Client: My target is a head-tail adaptor protein from Thermaceae, possibly one domain of it: MNNVLARIYTTKQRLDAGFRVDEIGALLLEQPAQLVSPTRPWERAAALEGIFSATLYVQSAEDLTPSDIAVTEDLASGQSRQWRILRHANSGPEWRLELASREVRRGP

My starting nanobody, numbered sequentially along its chain, is: QVQLQESGGGLVQAGGSLRLSCAASGTDILFYSMGWYRQAPGKERELVAGINFKDNTDYADSVKSRFTISRDNAKNTVYLQMNSLKPEDTAVYYCAATGVAPGSRTYWGQGTQVTVSS

Modelled complex:
Amino acid sequence: MNNVLARIYTTKQRLDAGFRVDEIGALLLEQPAQLVSPTRPWERAAALEGIFSATLYVQSAEDLTPSDIAVTEDLASGQSRQWRILRHANSGPEWRLELASREVRRGP
Amino acid sequence: QVQLQESGGGLVQAGGSLRLSCAASGTDILFYSMGWYRQAPGKERELVAGINFKDNTDYADSVKSRFTISRDNAKNTVYLQMNSLKPEDTAVYYCAATGVAPGSRTYWGQGTQVTVSS
């Protein structure tokens, strides 16, 4: 069951004082999608030590191998989360994107 | 807010080694391009080494093969391993972080002194 609106982005590089830095590039895909968090207790405990992980299932004829960043908006709460895409797996039109996230801080 | 704290500087003899650390708080460096800069007295701040969020690295020519930048995203920390140090490496070393959002500001640490004696 789809539980998020997913936006899938590339990144692009620019030079900043001689170093390559990354910034968000093109939007490749925007669709409702299924985000699955780890359910096993030891997987959750490892994720809580600093980096959350999840799997995002999207359906796309577009090649998503250039994707680097996902933004998910939870359809129930409206809360958004930014994720780094670490791995891509494709089986037909289905893509499984392995995600890592940072905690999103609300302002004061 | 993003805060960067450098450590590991000090006095060292030429040919020696130091490892600098940059601990970040207030954000997750998983989404950051991180770098080390240095500034010697009377000189402009110059880049030394950078590592982007995909772990691609860049080095100034003057430090290639001697310095290695790395990061540990789980510890939210960036390192600079400095080997075969020369008196010319004497400077205040600064950690810098730039996020992926367009127009992101660069955050800077307070700096750590490295002094290499001959």

How does it sit?

Consultant: Every structure and binding effect here is computed, not measured. The binder's CDR1 lies against the target's Gln82 to Arg84 and Ala100 to Arg102, CDR2 against its Arg20, Asp22, Asp68 and Arg84, and CDR3 along its Asp22 to Ile24. Each variant changes the parent, meaning the best design so far.

Client: With the binder's Gly50 to Met, in CDR2, does the model hold the target as well?

Consultant: No, it is predicted to hold less well. Glycine only grazes the target's Phe19. Methionine rests against it, but the binder's Ser33 loses the target's Val21 and Asp22, suggesting that bulk displaces neighbours.

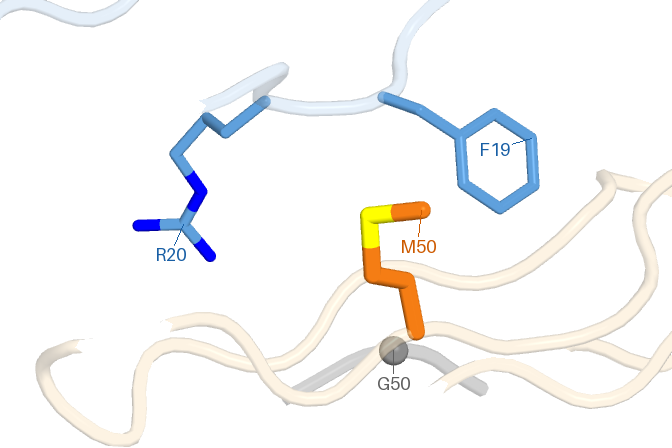
Gly50 to Met near target Phe19 and Arg20, with the old side chain gray, the new orange and target residues blue. Only one of the repeated predictions is pictured each time, with dashes for its possible hydrogen bonds; the text counts only contacts that most of the models share.

Client: True or false: Lys54 to Arg, in CDR2, strengthens predicted binding.

Consultant: False; it is essentially unchanged. Arginine keeps lysine's salt bridge to the target's Asp68, adds another to Asp22 and hydrogen-bonds to Thr11, yet earns nothing. Lys54 stays.

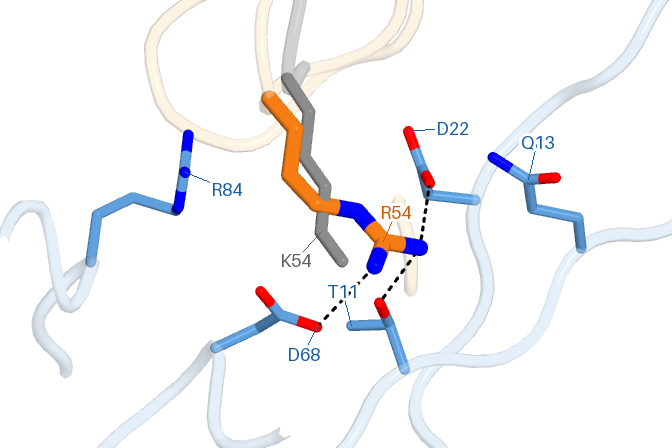
Lys54 to Arg near target Thr11, Asp22 and Asp68.

Client: Assume Asp28 to Gln in CDR1. Is binding predicted to drop?

Consultant: No, it should stay level, so the parent stands. Both residues lean on the target's Arg102, and the negative charge seems dispensable.

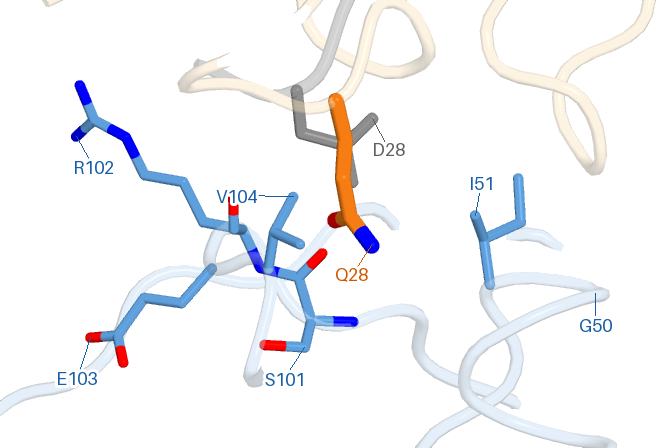
Asp28 to Gln near target Ser101, Arg102 and Glu103.

Client: Does a variant combining Asp28 to Ala, Phe53 to Val and Val100 to Ile, one in each CDR, hold as well?

Consultant: Yes, and better, by prediction; it becomes the parent. Ala28 still meets the target's Arg102. Val53 gives up the target's Thr11, Asp68 and Ile69 but keeps backbone hydrogen bonds to Asp22 and Arg84. Ile100 reaches the target's Ile69, perhaps covering surface the ring vacates. No single change can take the credit.

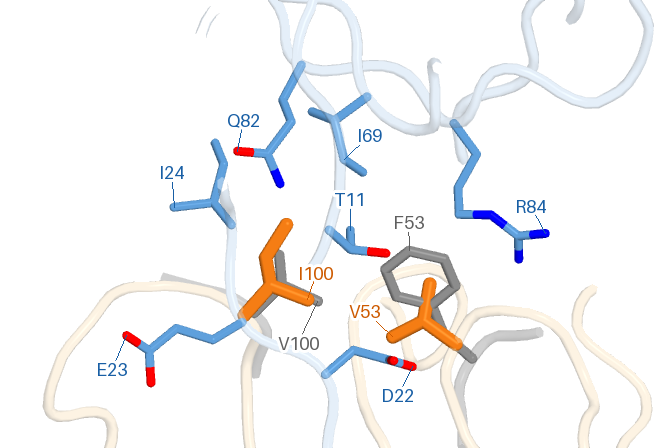
Phe53 to Val and Val100 to Ile near target Asp22, Ile24, Ile69 and Arg84.

Client: True or false: Leu30 to Ile in CDR1, with Ile51 to Met and Val53 to Thr in CDR2, improves predicted binding.

Consultant: False; it weakens. Ile30 trades the target's Ser101 for Ala100, and Met51 only brushes its Phe19. Thr53 adds a hydrogen bond to the target's Asp22 but stops packing against Arg84. The blame can't be divided.

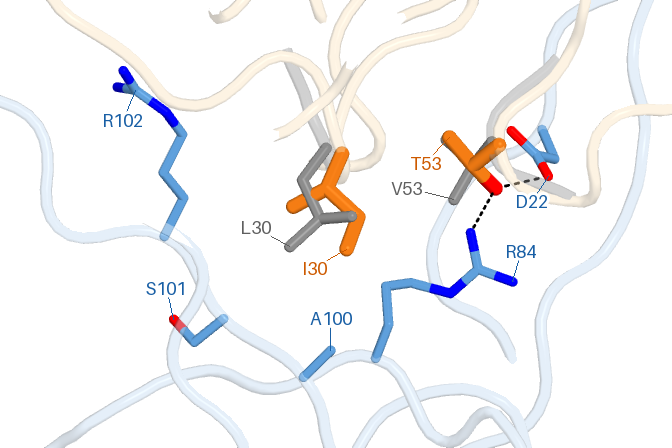
Val53 to Thr and Leu30 to Ile near target Asp22, Arg84 and Ala100.

Client: Assume Leu30 to Tyr alone. Is binding predicted to drop?

Consultant: Yes, sharply. Tyrosine keeps the target's Arg84 and swaps Ser101 for Ala100, while the binder's Val53 and Lys54 lose packing against the target's Arg84 and Asp68. Accommodating it may shift CDR2.

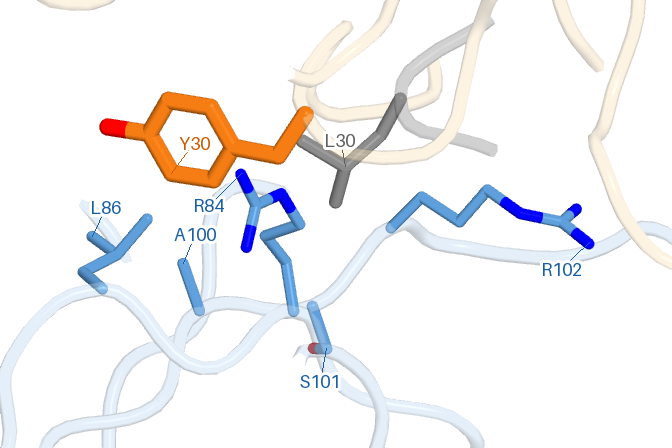
Leu30 to Tyr near target Arg84, Ala100 and Ser101.

Client: Does the Gly50 to Phe variant hold as well as the parent?

Consultant: No, it is predicted to hold far less well, with no reliable placement on the target. Together with methionine, this suggests little room beside the target's Phe19.

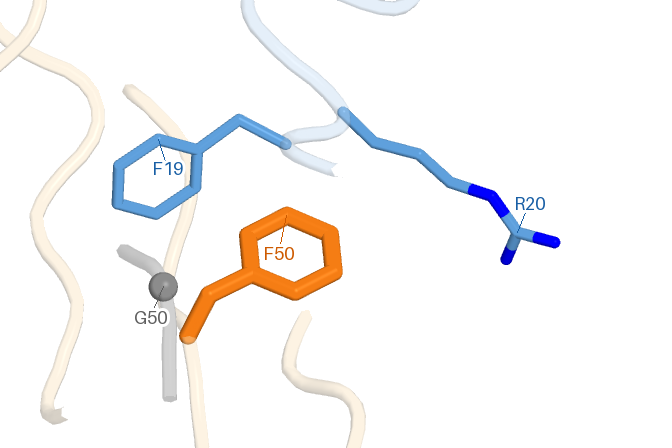
Gly50 to Phe near target Phe19 and Arg20.

Client: True or false: Leu30 to Phe strengthens predicted binding.

Consultant: True, it improves, and this is the new parent. Leucine touches the target's Arg84 and Ser101; phenylalanine adds Ala100, Arg102 and a backbone hydrogen bond to Arg84. A flat ring can lie against arginine side chains. Tyrosine differs only by a hydroxyl, which presumably fits badly here.

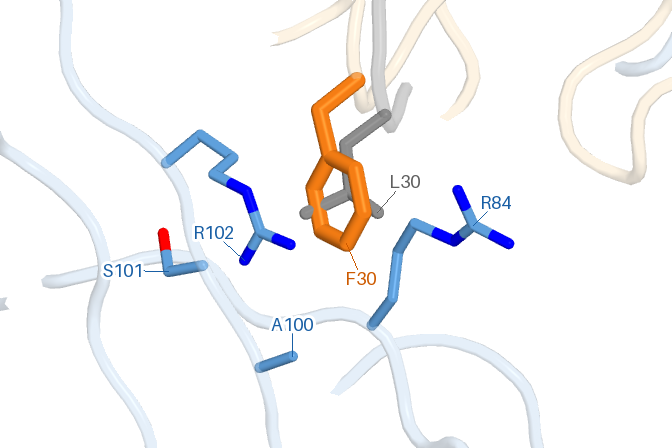
Leu30 to Phe near target Arg84, Ala100, Ser101 and Arg102.

Client: Assume Phe30 to Ser, Val53 to Thr and, also in CDR2, Tyr59 to Lys. Is binding predicted to drop?

Consultant: Yes, steeply. Ser30 retains only a glancing contact with the target's Arg84. Thr53 hydrogen-bonds to its Asp22 and Arg84, and Lys59 skims its Phe19. The missing ring is a plausible cause, though not isolated here.

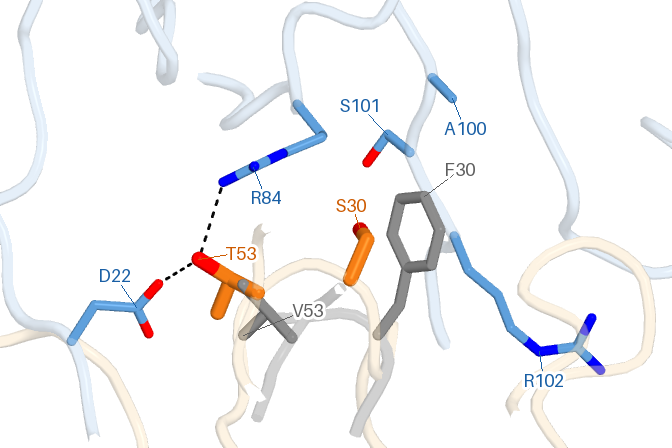
Val53 to Thr and Phe30 to Ser near target Asp22, Arg84 and Arg102.

Client: Does the Thr27 to Glu variant, in CDR1, hold as well?

Consultant: No, its predicted hold is weaker. Threonine hardly reaches the target's Val104, whereas glutamate forms a salt bridge with Arg102. But the binder's Phe30 loses the target's Ser101 and Arg102, so the charge pair may cost better packing.

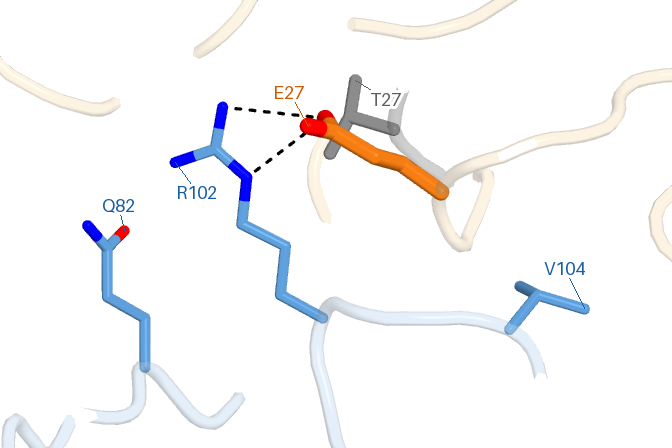
Thr27 to Glu near target Arg102 and Val104.

Client: True or false: Phe30 to Glu strengthens predicted binding.

Consultant: False; it gets much weaker, and the model finds no convincing pose. Despite the target's Arg84 and Arg102 nearby, an acid apparently cannot replace the ring's nonpolar face.

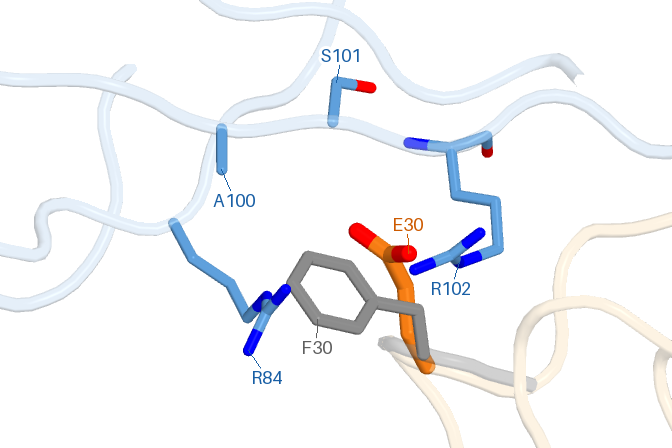
Phe30 to Glu near target Arg84 and Arg102.

Client: Assume Ile100 to Ser in CDR3. Is binding predicted to drop?

Consultant: Yes, heavily, and the docking becomes uncertain. Isoleucine covers the target's Asp22, Glu23 and Ile69; serine is probably too small and polar for that.

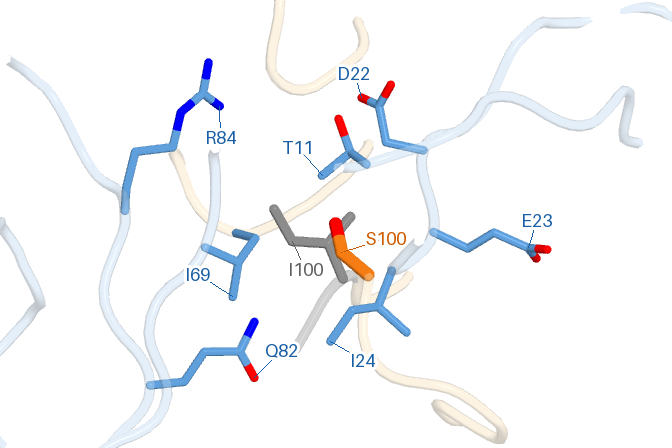
Ile100 to Ser near target Asp22, Glu23 and Ile69.

Client: Does the Phe30 to Gly variant hold as well?

Consultant: No, far less well in the prediction. The backbone hydrogen bond to the target's Arg84 survives, but all the ring's packing goes, which points to the side chain as what matters.

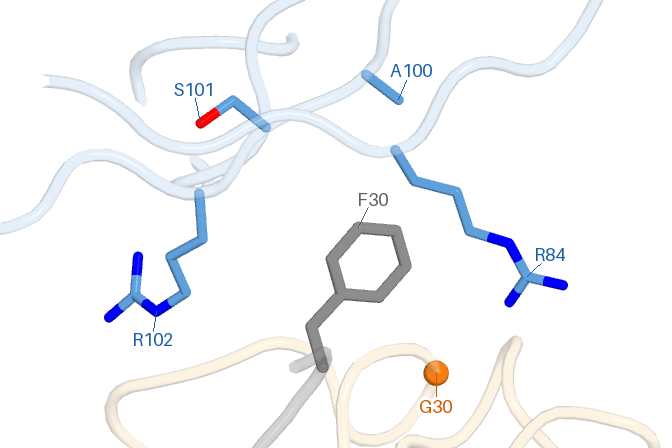
Phe30 to Gly near target Arg84, Ala100, Ser101 and Arg102.

Client: True or false: Ser33 to Asn, in CDR1, strengthens predicted binding.

Consultant: True, it improves and is carried forward. Both residues touch the target's Val21 and hydrogen-bond to its Asp22 backbone, so local contacts don't explain it. The benefit may be indirect: the binder's Lys54 gains hydrogen bonds to the target's Thr11 and Asp22.

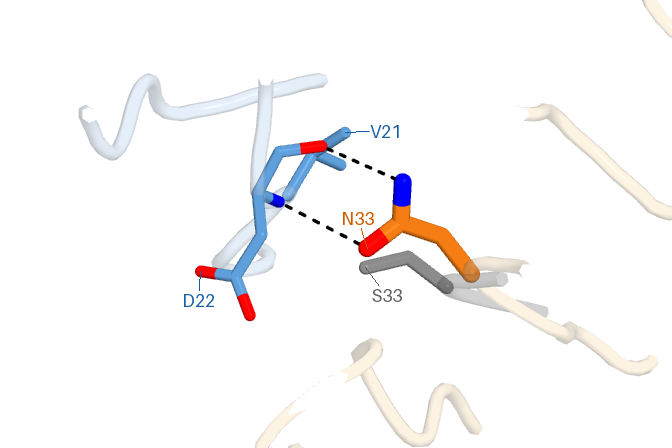
Ser33 to Asn near target Val21 and Asp22.

Client: Assume Val53 to Ile. Is binding predicted to drop?

Consultant: Yes, it falls. The backbone hydrogen bonds to the target's Asp22 and Arg84 persist, but packing on Arg84 goes, and the binder's Phe30 loses the target's Arg102. The extra carbon may disturb the fit.

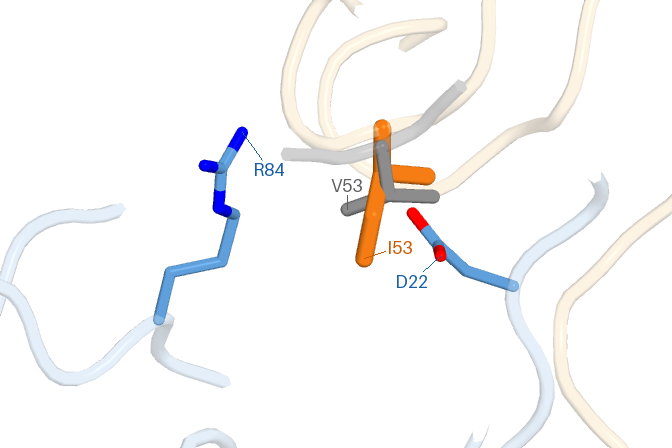
Val53 to Ile near target Asp22 and Arg84.

Client: Does the Lys54 to Leu variant hold as well?

Consultant: Yes, and it is predicted to hold better, making it the parent. Leucine sacrifices the salt bridge to the target's Asp68 and the hydrogen bond to Thr11, but nestles against both and Asp22. The binder's Asn33 and Asn52 also gain the target's Phe19. As arginine brings no gain, covering this patch seems worth more than pairing its charges.

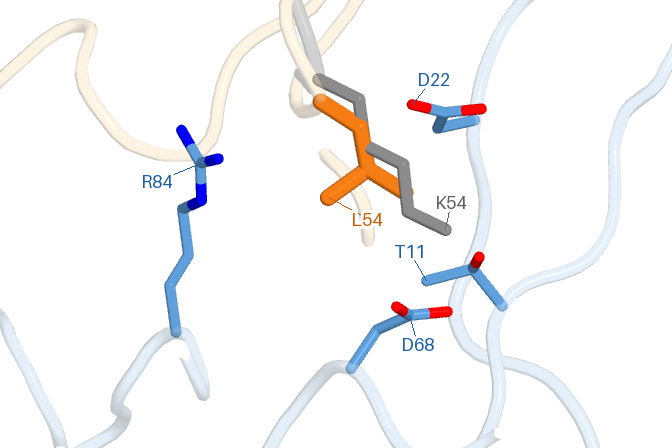
Lys54 to Leu near target Thr11, Asp22 and Asp68.

Client: True or false: Gly99 to Arg, in CDR3, strengthens predicted binding.

Consultant: False; it weakens greatly. Glycine scarcely touches the target's Asp22. Arginine hydrogen-bonds to its Gln82, but the binder's Asn33, Leu47 and Asn52 lose packing on the target's Gly18 and Phe19 loop region, perhaps because the bulk tilts the binder.

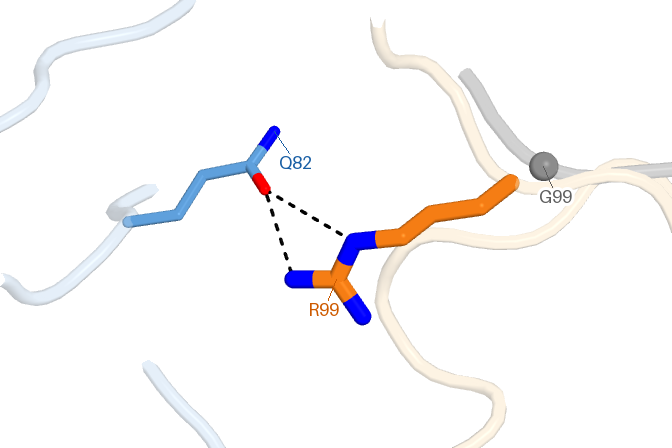
Gly99 to Arg near target Gln82.

Client: Assume Asn33 to Arg, Asp58 to Pro in CDR2, and Ile100 to Thr. Is binding predicted to drop?

Consultant: Yes, severely, leaving no trustworthy pose. In the parent, Asn33 bonds to the target's Asp22 backbone, Asp58 pairs with its Arg20, and Ile100 packs against its Ile24 and Ile69. Disrupting any of these could be responsible.

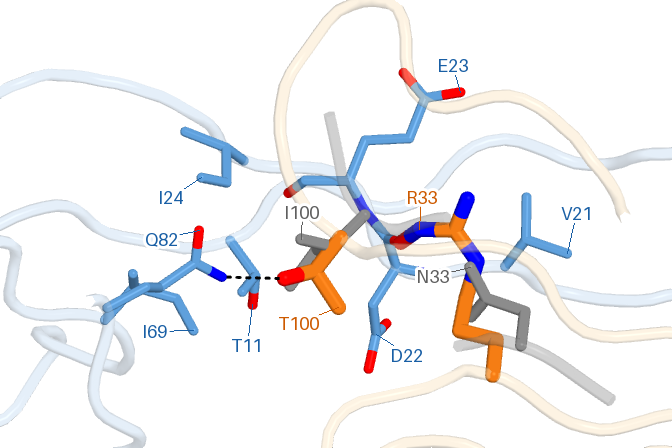
Ile100 to Thr and Asn33 to Arg near target Val21, Asp22, Ile24 and Ile69.

Client: Does the Leu54 to Phe variant hold as well?

Consultant: Yes, about as well by prediction, so leucine stays. The ring covers the target's Thr11, Asp22 and Asp68 and adds Arg84, but the binder's Asp55 loses its salt bridge to that arginine, possibly cancelling any gain.

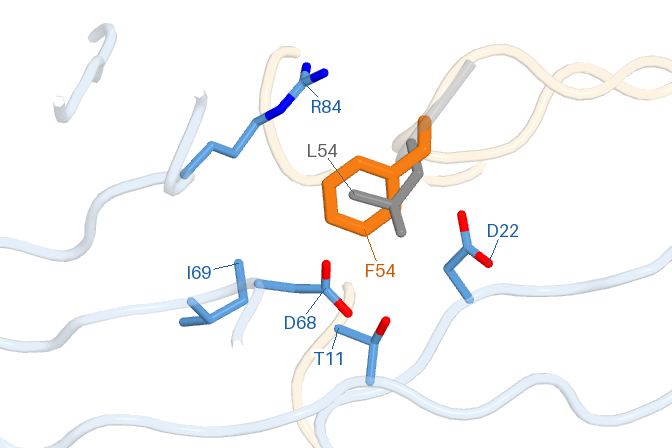
Leu54 to Phe near target Thr11, Asp22, Asp68 and Arg84.

Client: Which design is best overall?

Consultant: The one carrying Ala28, Phe30, Asn33, Val53, Leu54 and Ile100, which has a confidently modelled interface and is predicted to bind far better than the start: QVQLQESGGGLVQAGGSLRLSCAASGTAIFFYNMGWYRQAPGKERELVAGINVLDNTDYADSVKSRFTISRDNAKNTVYLQMNSLKPEDTAVYYCAATGIAPGSRTYWGQGTQVTVSS

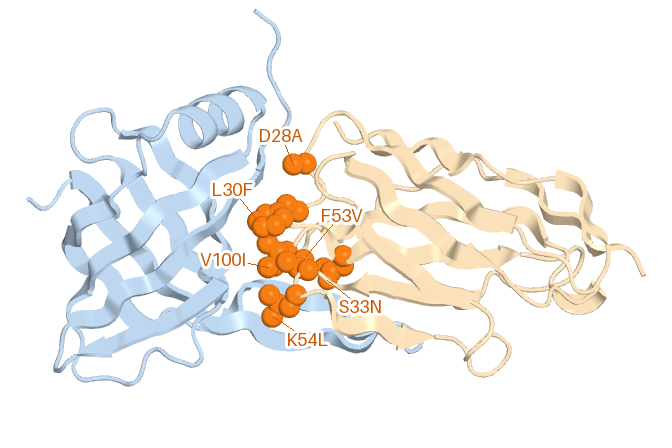
The final complex, target pale blue and binder pale orange, with side chains that differ from the start as orange spheres.

Client: What does this target want from a binder?

Consultant: The predictions favor well-fitted nonpolar side chains, even beside charged target residues. That means phenylalanine at binder position 30 against the target's Arg84 and Ala100 to Arg102, leucine or phenylalanine at 54 over its Thr11, Asp22 and Asp68, and isoleucine at 100 against its Ile24 and Ile69. They favor compact valine at 53 and asparagine at 33, both hydrogen-bonding to the target's Asp22. The binder's Phe31, Asn52 and Asp58 contact the target in both the starting and final designs, though none is tested alone.

They disfavor bulk at binder positions 50 and 99, tyrosine or small or acidic residues at 30, serine at 100, and salt bridges gained at the expense of packing.